# Reading a minibinder's interface with ribonuclease VapC

The starting design was an 82-residue helical minibinder that lay against ribonuclease VapC from Aquificaceae, using its third and fourth helices.

Target sequence: MKLLDTGVLLEFFSGSEEEVDRIDALFRDMEKQKEKLLVTEEVITEVVYFLEEVYGWEREVVGDVVSTILMDSLFSVENREVIQNAVKTYLRTRLSFMDCLKGAKAKKRKVKEVISYNRRFEKAGFRLVRP

Starting binder sequence: QEELTEAERELIRRLERLLRANGIDPEEFFAGEFDEDDDELREVIRAVIRELMKTLAATKDPELRRFIRRLLRRLFAQFAAQ

The two are predicted to dock like this:
């Protein structure tokens, strides 16, 4: 198993055809060897950040990119269930992806209340407690 | 590309049927000649993306996965700028 860094995923989805061809060749070699690529939670958050905030990609497309990474057996995604739930919330609400991750982790622990200034957490199913 | 597998050809035929059912010329679609601002076209593109993602999740064929990955990244890149 090899760690796949953020920049490589970004180049695959947004880079030139020449760079994508080189990355695809590497992915093909990994599949031939039946070797997976580790995608950490941090890499997922950075991919979302760059696509959304730096490249200006629409939220729906960014969510579909993450879903594609989750669905492809080439990738071993850390905290897969948490990220899957975060993507669902991200696509359904206007919460940031980071807040969707917070929410998904909280729900895994059966937490139902959030202390926050962000009322959008109510759309994610939390009862809001404002300071 | 020129040597598509049978699985890849079958997927393309499915996508072509979906596109034609929605009034989209498959040749223009795969050439990337479409208006990203057209709301009806955007809905069809999202349906294509969903079909590709569904196939990606279901297949154990690494050739088909690579083919789908390449199609998805092209659609994401073309569709993302708004």
């Amino acid at each position: 198993m090899k760690l796949l860094d953020t920049g490589v995923l970004l180049e695959f989805f947004s880079g030139s055809e020449e760079e994508v061809d080189r990355i695809d060749a590497l992915f093909r070699d990994m599949e031939k060897q039946k070797e997976k690529l580790l995608v950490t939670e941090e890499v997922i958050t950075e991919v979302v950040y760059f696509l959304e905030e730096v490249y200006g990609w629409e939220r729906e497309v960014v969510g579909d990119v993450v879903s594609t990474i989750l669905m492809d057996s080439l990738f071993s995604v850390e905290n897969r269930e948490v990220i899957q739930n975060a993507v669902k919330t991200y696509l359904r609400t206007r919460l940031s992806f980071m807040d969707c991750l917070k929410g998904a982790k909280a729900k895994k622990r059966k937490v139902k209340e959030v202390i926050s200034y962000n009322r959008r957490f109510e759309k994610a199913g939390f009862r809001l407690v404002r300071p | 590309q020129e040597e598509l597998t049978e699985a890849e050809r079958e997927l393309i035929r499915r996508l072509e049927r979906l596109l034609r059912a929605n009034g989209i010329d498959p040749e223009e679609f795969f050439a990337g000649e479409f208006d990203e601002d057209d709301d009806e076209l955007r809905e069809v593109i999202r349906a294509v993306i969903r079909e590709l993602m569904k196939t990606l999740a279901a297949t154990k064929d690494p050739e088909l996965r690579r083919f789908i990955r390449r199609l998805l990244r092209r659609l994401f890149a073309q569709f993302a700028a708004q």

The binder presented a row of arginines to a largely acidic surface, while its Phe76 rested among the target's Phe13, Trp57, Val61 and Val65. Every structure and binding change here was computed, and none was observed in an experiment. Each trial modified the reference, the best design up to that point.

## Trial 1: R42M and R46L

The binder's Arg42 formed a salt bridge with the target's Glu58, and Arg46 with its Glu60 and Asp64. With both replaced, predicted affinity was far lower. Met42 found no steady partner and Leu46 merely leaned on Glu60, suggesting that this acidic patch needed positive charge.

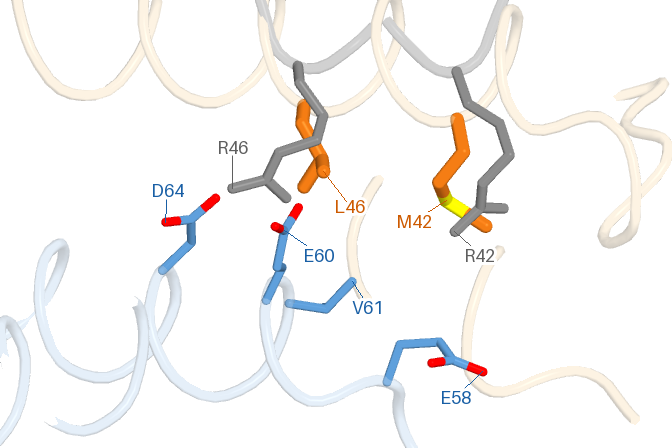
R42M and R46L near the target's Glu58, Glu60 and Asp64, with old side chains gray, new ones orange and target residues blue. These views use one predicted model apiece and draw its polar contacts as dashes; the text counts only contacts that most of the models share.

## Trial 2: R69K

Arg69 lay against the target's Phe12 and paired with its Glu31 and Asp72. Computed binding went down sharply with lysine, and the new side chain could not be placed reliably. Charge was conserved, so arginine's reach and broad guanidinium group probably mattered.

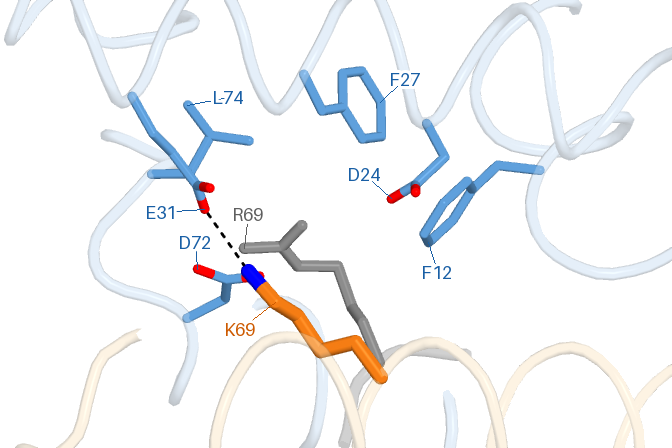
R69K with the target's Phe12, Glu31 and Asp72.

## Trial 3: P62N, R69Y and R70V

Pro62 touched the target's Glu31, Arg69 bridged Glu31 and Asp72, and Arg70 bridged Glu17, Asp21 and Asp24. The variant was a poorer predicted binder. Tyr69 gained hydrogen bonds to the target's Thr68 backbone and Asp72, but these apparently could not make up for the salt bridges lost from both arginines.

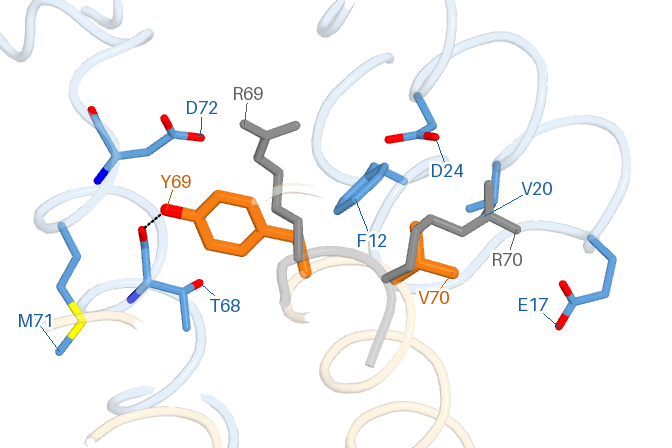
R69Y and R70V with the target's Phe12, Asp24, Thr68 and Asp72.

## Trial 4: P62R and R73Y

Pro62 sat against the target's Glu31, while Arg73 paired with its Glu17 and hydrogen-bonded to the backbone of Phe12 and Gly15. The modelled interaction got weaker. Arg62 still just touched Glu31, and Tyr73 rested against Phe12 and Phe13 without arginine's polar bonds, a plausible source of the loss.

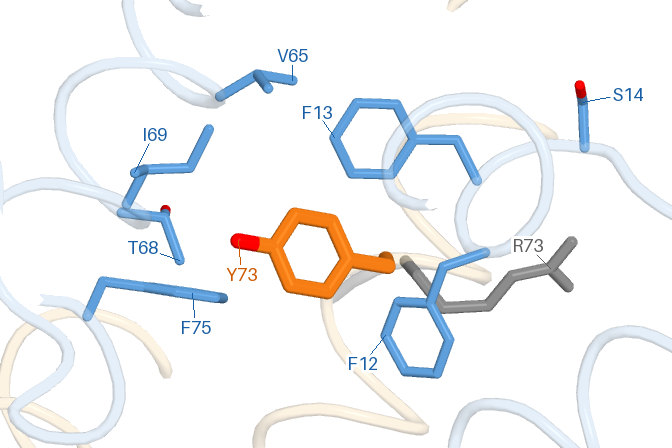
R73Y with the target's Phe12, Phe13 and Thr68.

## Trial 5: R66F, R70I and A77V

Arg66 crowded the target's like-charged Arg28, Arg70 engaged its three acidic partners, and Ala77 grazed Phe13 and Trp57. Predicted affinity was lower. Phe66 settled against Asp24 and Arg28 and Val77 added little, while Ile70 made no salt bridges, which may have outweighed any relief from repulsion.

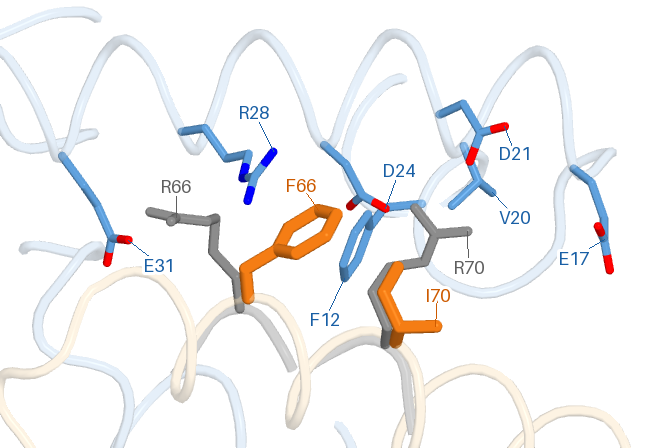
R66F and R70I with the target's Glu17, Asp21, Asp24 and Arg28.

## Trial 6: R66S

Here Arg66, beside the target's Arg28, was replaced alone. The result was a better predicted binder and became the reference. Ser66 hydrogen-bonded to both Asp24 and Arg28 of the target, so a small hydroxyl seemed to turn a repulsive encounter into a favorable one.

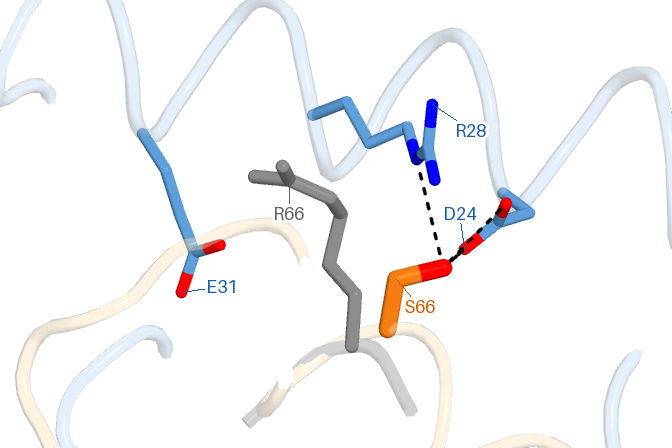
R66S with the target's Asp24 and Arg28.

## Trial 7: S66F, R69N and R70K

These replacements removed Ser66's hydrogen bonds and both arginines spanning the target's acids from Glu17 to Asp72. Computed binding went far down. None of the new side chains had a dependable position, so the loss could not be traced to specific contacts.

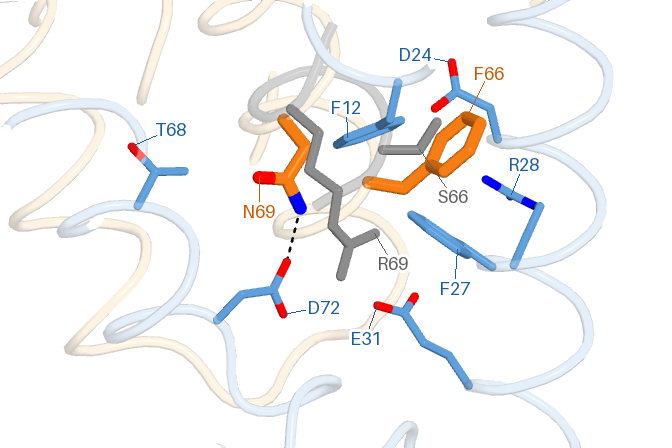
S66F and R69N with the target's Asp24, Arg28, Glu31 and Asp72.

## Trial 8: S66K

Ser66 linked the target's Asp24 and Arg28. With lysine there, the modelled interaction became much weaker. Lys66 brushed Asp24 but lost both hydrogen bonds, and, like the original arginine, was probably too long and too positive for a site near Arg28.

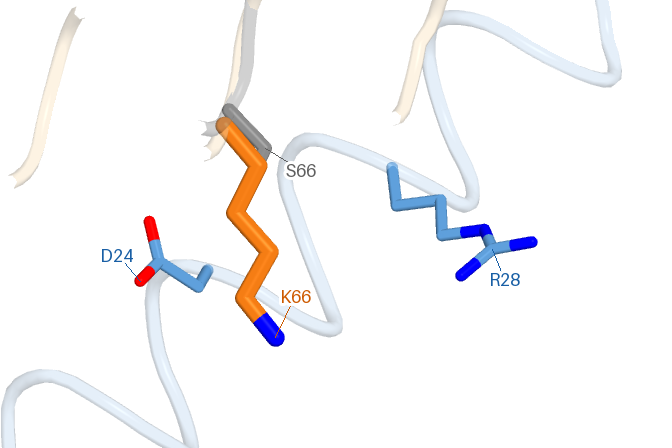
S66K with the target's Asp24 and Arg28.

## Trial 9: L56I

Leu56 rested on the target's Asp72. Predicted affinity was essentially unchanged, and the reference stayed. Ile56 made the same contact, suggesting that the branching of this side chain mattered little.

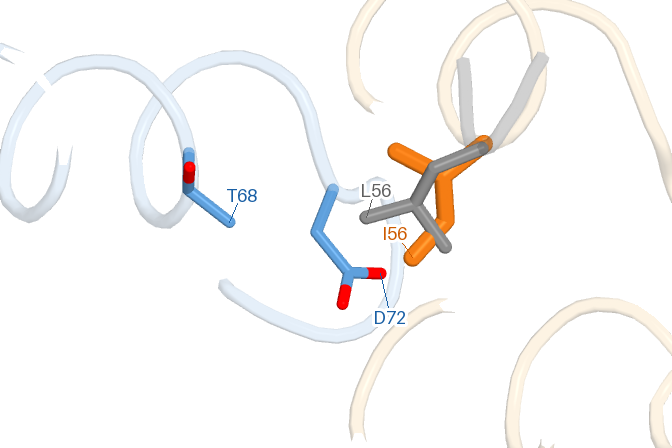
L56I with the target's Thr68 and Asp72.

## Trial 10: R69K and R70M

Arg69 held the target's Glu31 and Asp72, and Arg70 its Glu17, Asp21 and Asp24. This pair of replacements gave a much poorer predicted binder. Lys69 kept its salt bridges this time, while Met70 offered only nonpolar contact with Phe12, Val20 and Asp24. The abandoned acids likely hurt, although R69K had also been costly alone.

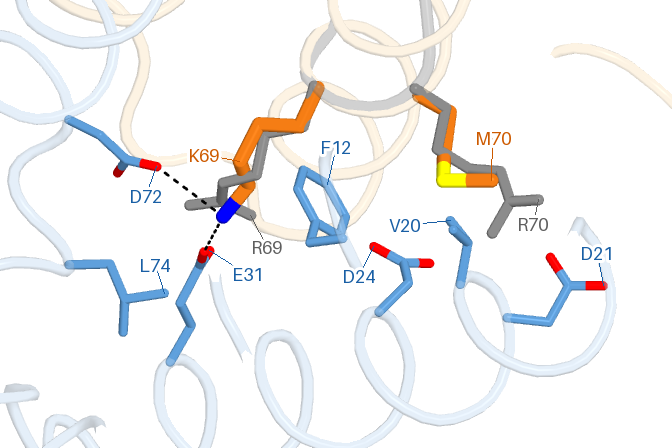
R69K and R70M with the target's Phe12, Asp24, Glu31 and Asp72.

## Trial 11: R46K and R74T

Arg46 contacted the target's Glu60 and paired with Asp64, and Arg74 paired with Glu17. Computed binding held about level, and neither replacement was kept. Lys46 formed a salt bridge with Glu60, while Thr74 lost contact. Arg74 may have been dispensable because the binder's Arg70 and Arg73 already served Glu17.

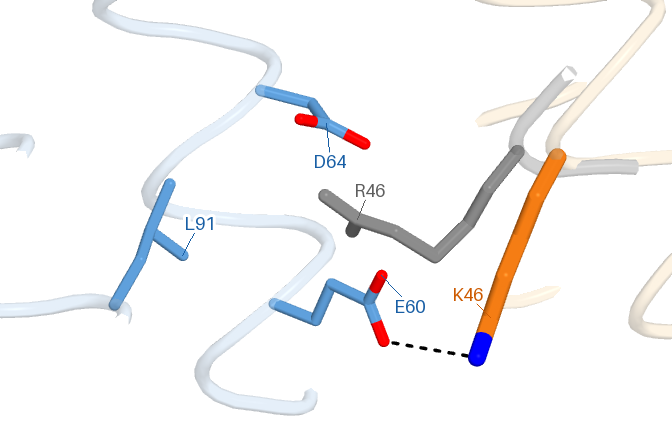
R46K with the target's Glu60 and Asp64.

## Trial 12: S66W and R69L

Ser66 bonded to the target's Asp24 and Arg28, and Arg69 to its Glu31 and Asp72. Predicted affinity was much lower. Trp66 lay against Asp24 and Arg28, and Leu69 retained only Phe12. Hydrophobic bulk appeared a poor substitute for polar bonds here.

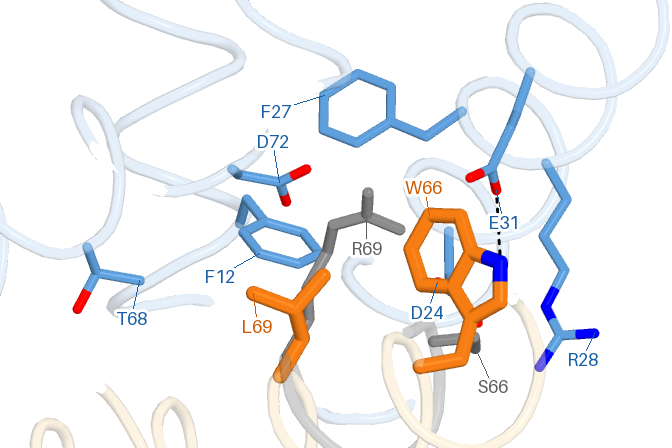
S66W and R69L with the target's Phe12, Asp24, Arg28 and Asp72.

## Trial 13: M53I, R70N and Q82L

Met53 covered the target's Ser67, Thr68 and Met71, Arg70 held its acidic cluster, and Gln82 skimmed Glu58. The modelled interaction weakened. Ile53 reached only Met71, Asn70 made just a hydrogen bond to Asp24, and Leu82 had no lasting contact. Shorter side chains at 53 and 70 could each have contributed.

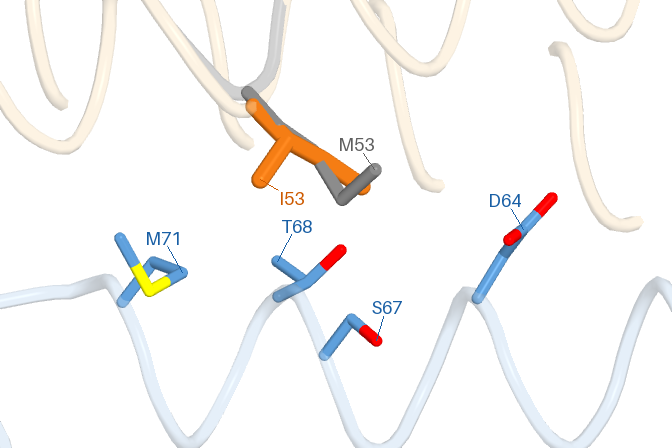
M53I with the target's Ser67, Thr68 and Met71.

## Trial 14: P62L and E63D

Pro62 now scarcely reached the target's Glu31, and Glu63 paired with its Arg28. Computed binding went up, making this the new reference. Leu62 lay along both Glu31 and Lys32, while Asp63 preserved the salt bridge. The added packing was a likely explanation, though neither replacement was tested alone.

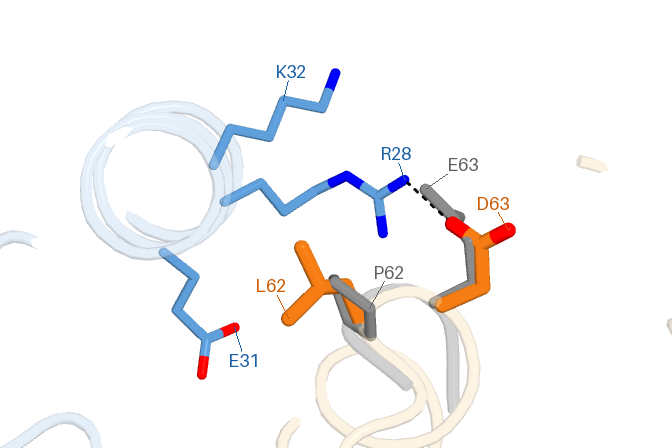
P62L and E63D with the target's Arg28, Glu31 and Lys32.

## Trial 15: M53R, A57G and F79L

Met53 spanned the target's Ser67, Thr68 and Met71, Ala57 touched Met71, and Phe79 lightly met Val61. Predicted affinity was higher, and all three replacements entered the reference. Arg53 kept methionine's contacts and added a salt bridge to Asp64, Leu79 sat more firmly on Val61, and Gly57 largely released Met71. Arginine's long stem and charged tip plausibly suited this mixed surface, but the credit could not be divided.

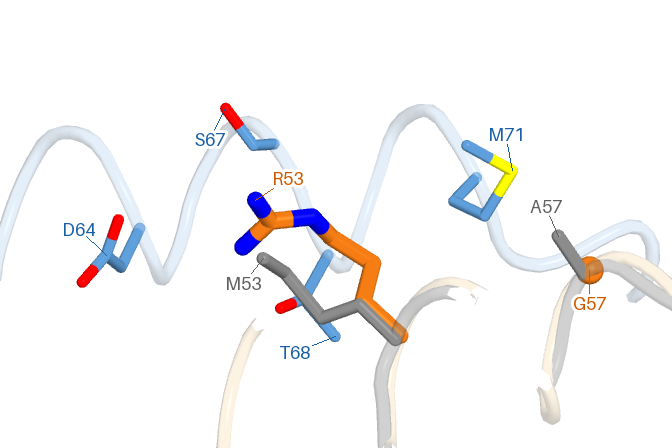
M53R and A57G with the target's Asp64, Ser67, Thr68 and Met71.

## Trial 16: I49A and R65K

Ile49 leaned on the target's Asp64, while Arg65 paired with Glu31 and Asp72 and hydrogen-bonded to Ser73. The modelled interaction stayed about as strong, leaving the reference in place. Lys65 reproduced those bonds, and Ala49 lost a contact that seemingly contributed little.

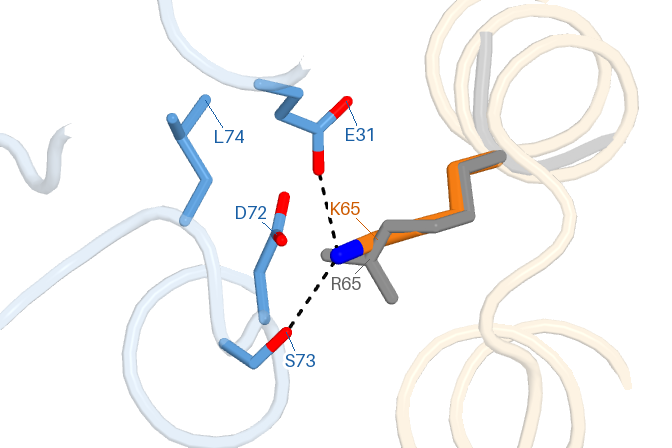
R65K with the target's Glu31, Asp72 and Ser73.

## Trial 17: R65K

Arg65, with the same target partners, was next replaced by itself. The variant was an equivalent predicted binder and was not adopted. Lysine again kept every contact, implying that either positive side chain could serve here, unlike at position 69.

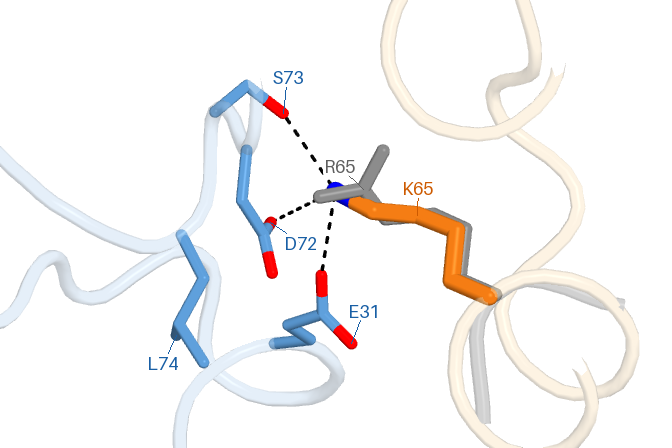
R65K alone with the target's Glu31, Asp72 and Ser73.

## Trial 18: I12M, F34A and R74D

The binder's Ile12, Phe34 and Arg74 had no steady contact with the target in this reference. Computed binding hardly moved, and the replacements were dropped. Met12 and Ala34 stayed clear of the interface. Asp74 came near the target's like-charged Glu17 without evident cost, consistent with a peripheral position.

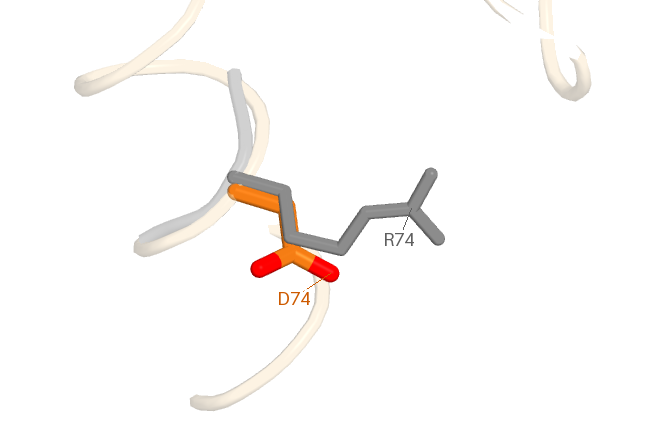
R74D, with no target residue close enough to be drawn.

## What this target wants from a binder

The best design came from trial 15. It carried M53R, A57G, P62L, E63D, R66S and F79L, and was a far better predicted binder than the start, with a confidently modelled interface.

Final binder sequence: QEELTEAERELIRRLERLLRANGIDPEEFFAGEFDEDDDELREVIRAVIRELRKTLGATKDLDLRSFIRRLLRRLFAQLAAQ

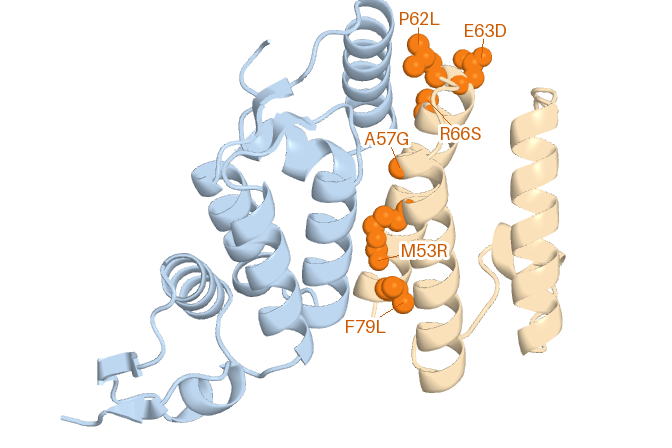
The final complex, with the target pale blue, the binder pale orange and side chains that differ from the start as orange spheres.

The predictions favored arginines at binder positions 69, 70 and 73, combining salt bridges to the target's acids with packing around its Phe12. The evidence was most direct at 69, where even lysine was costly, since 70 and 73 changed only alongside other positions. Positive charge also suited the pair 42 and 46, along with 53 and 65, and lysine was tolerated at 46 and 65.

Near the target's Arg28, the predictions favored a small hydrogen-bonding residue at 66, with an acid retained at 63. Leucines at 62 and 79 accompanied gains, while Phe76 occupied the hydrophobic patch but was never varied. Positions 49, 56 and 74 tolerated the replacements tried. The changes to avoid, by these predictions, were positive charge at 66 and trading the central arginines for neutral side chains.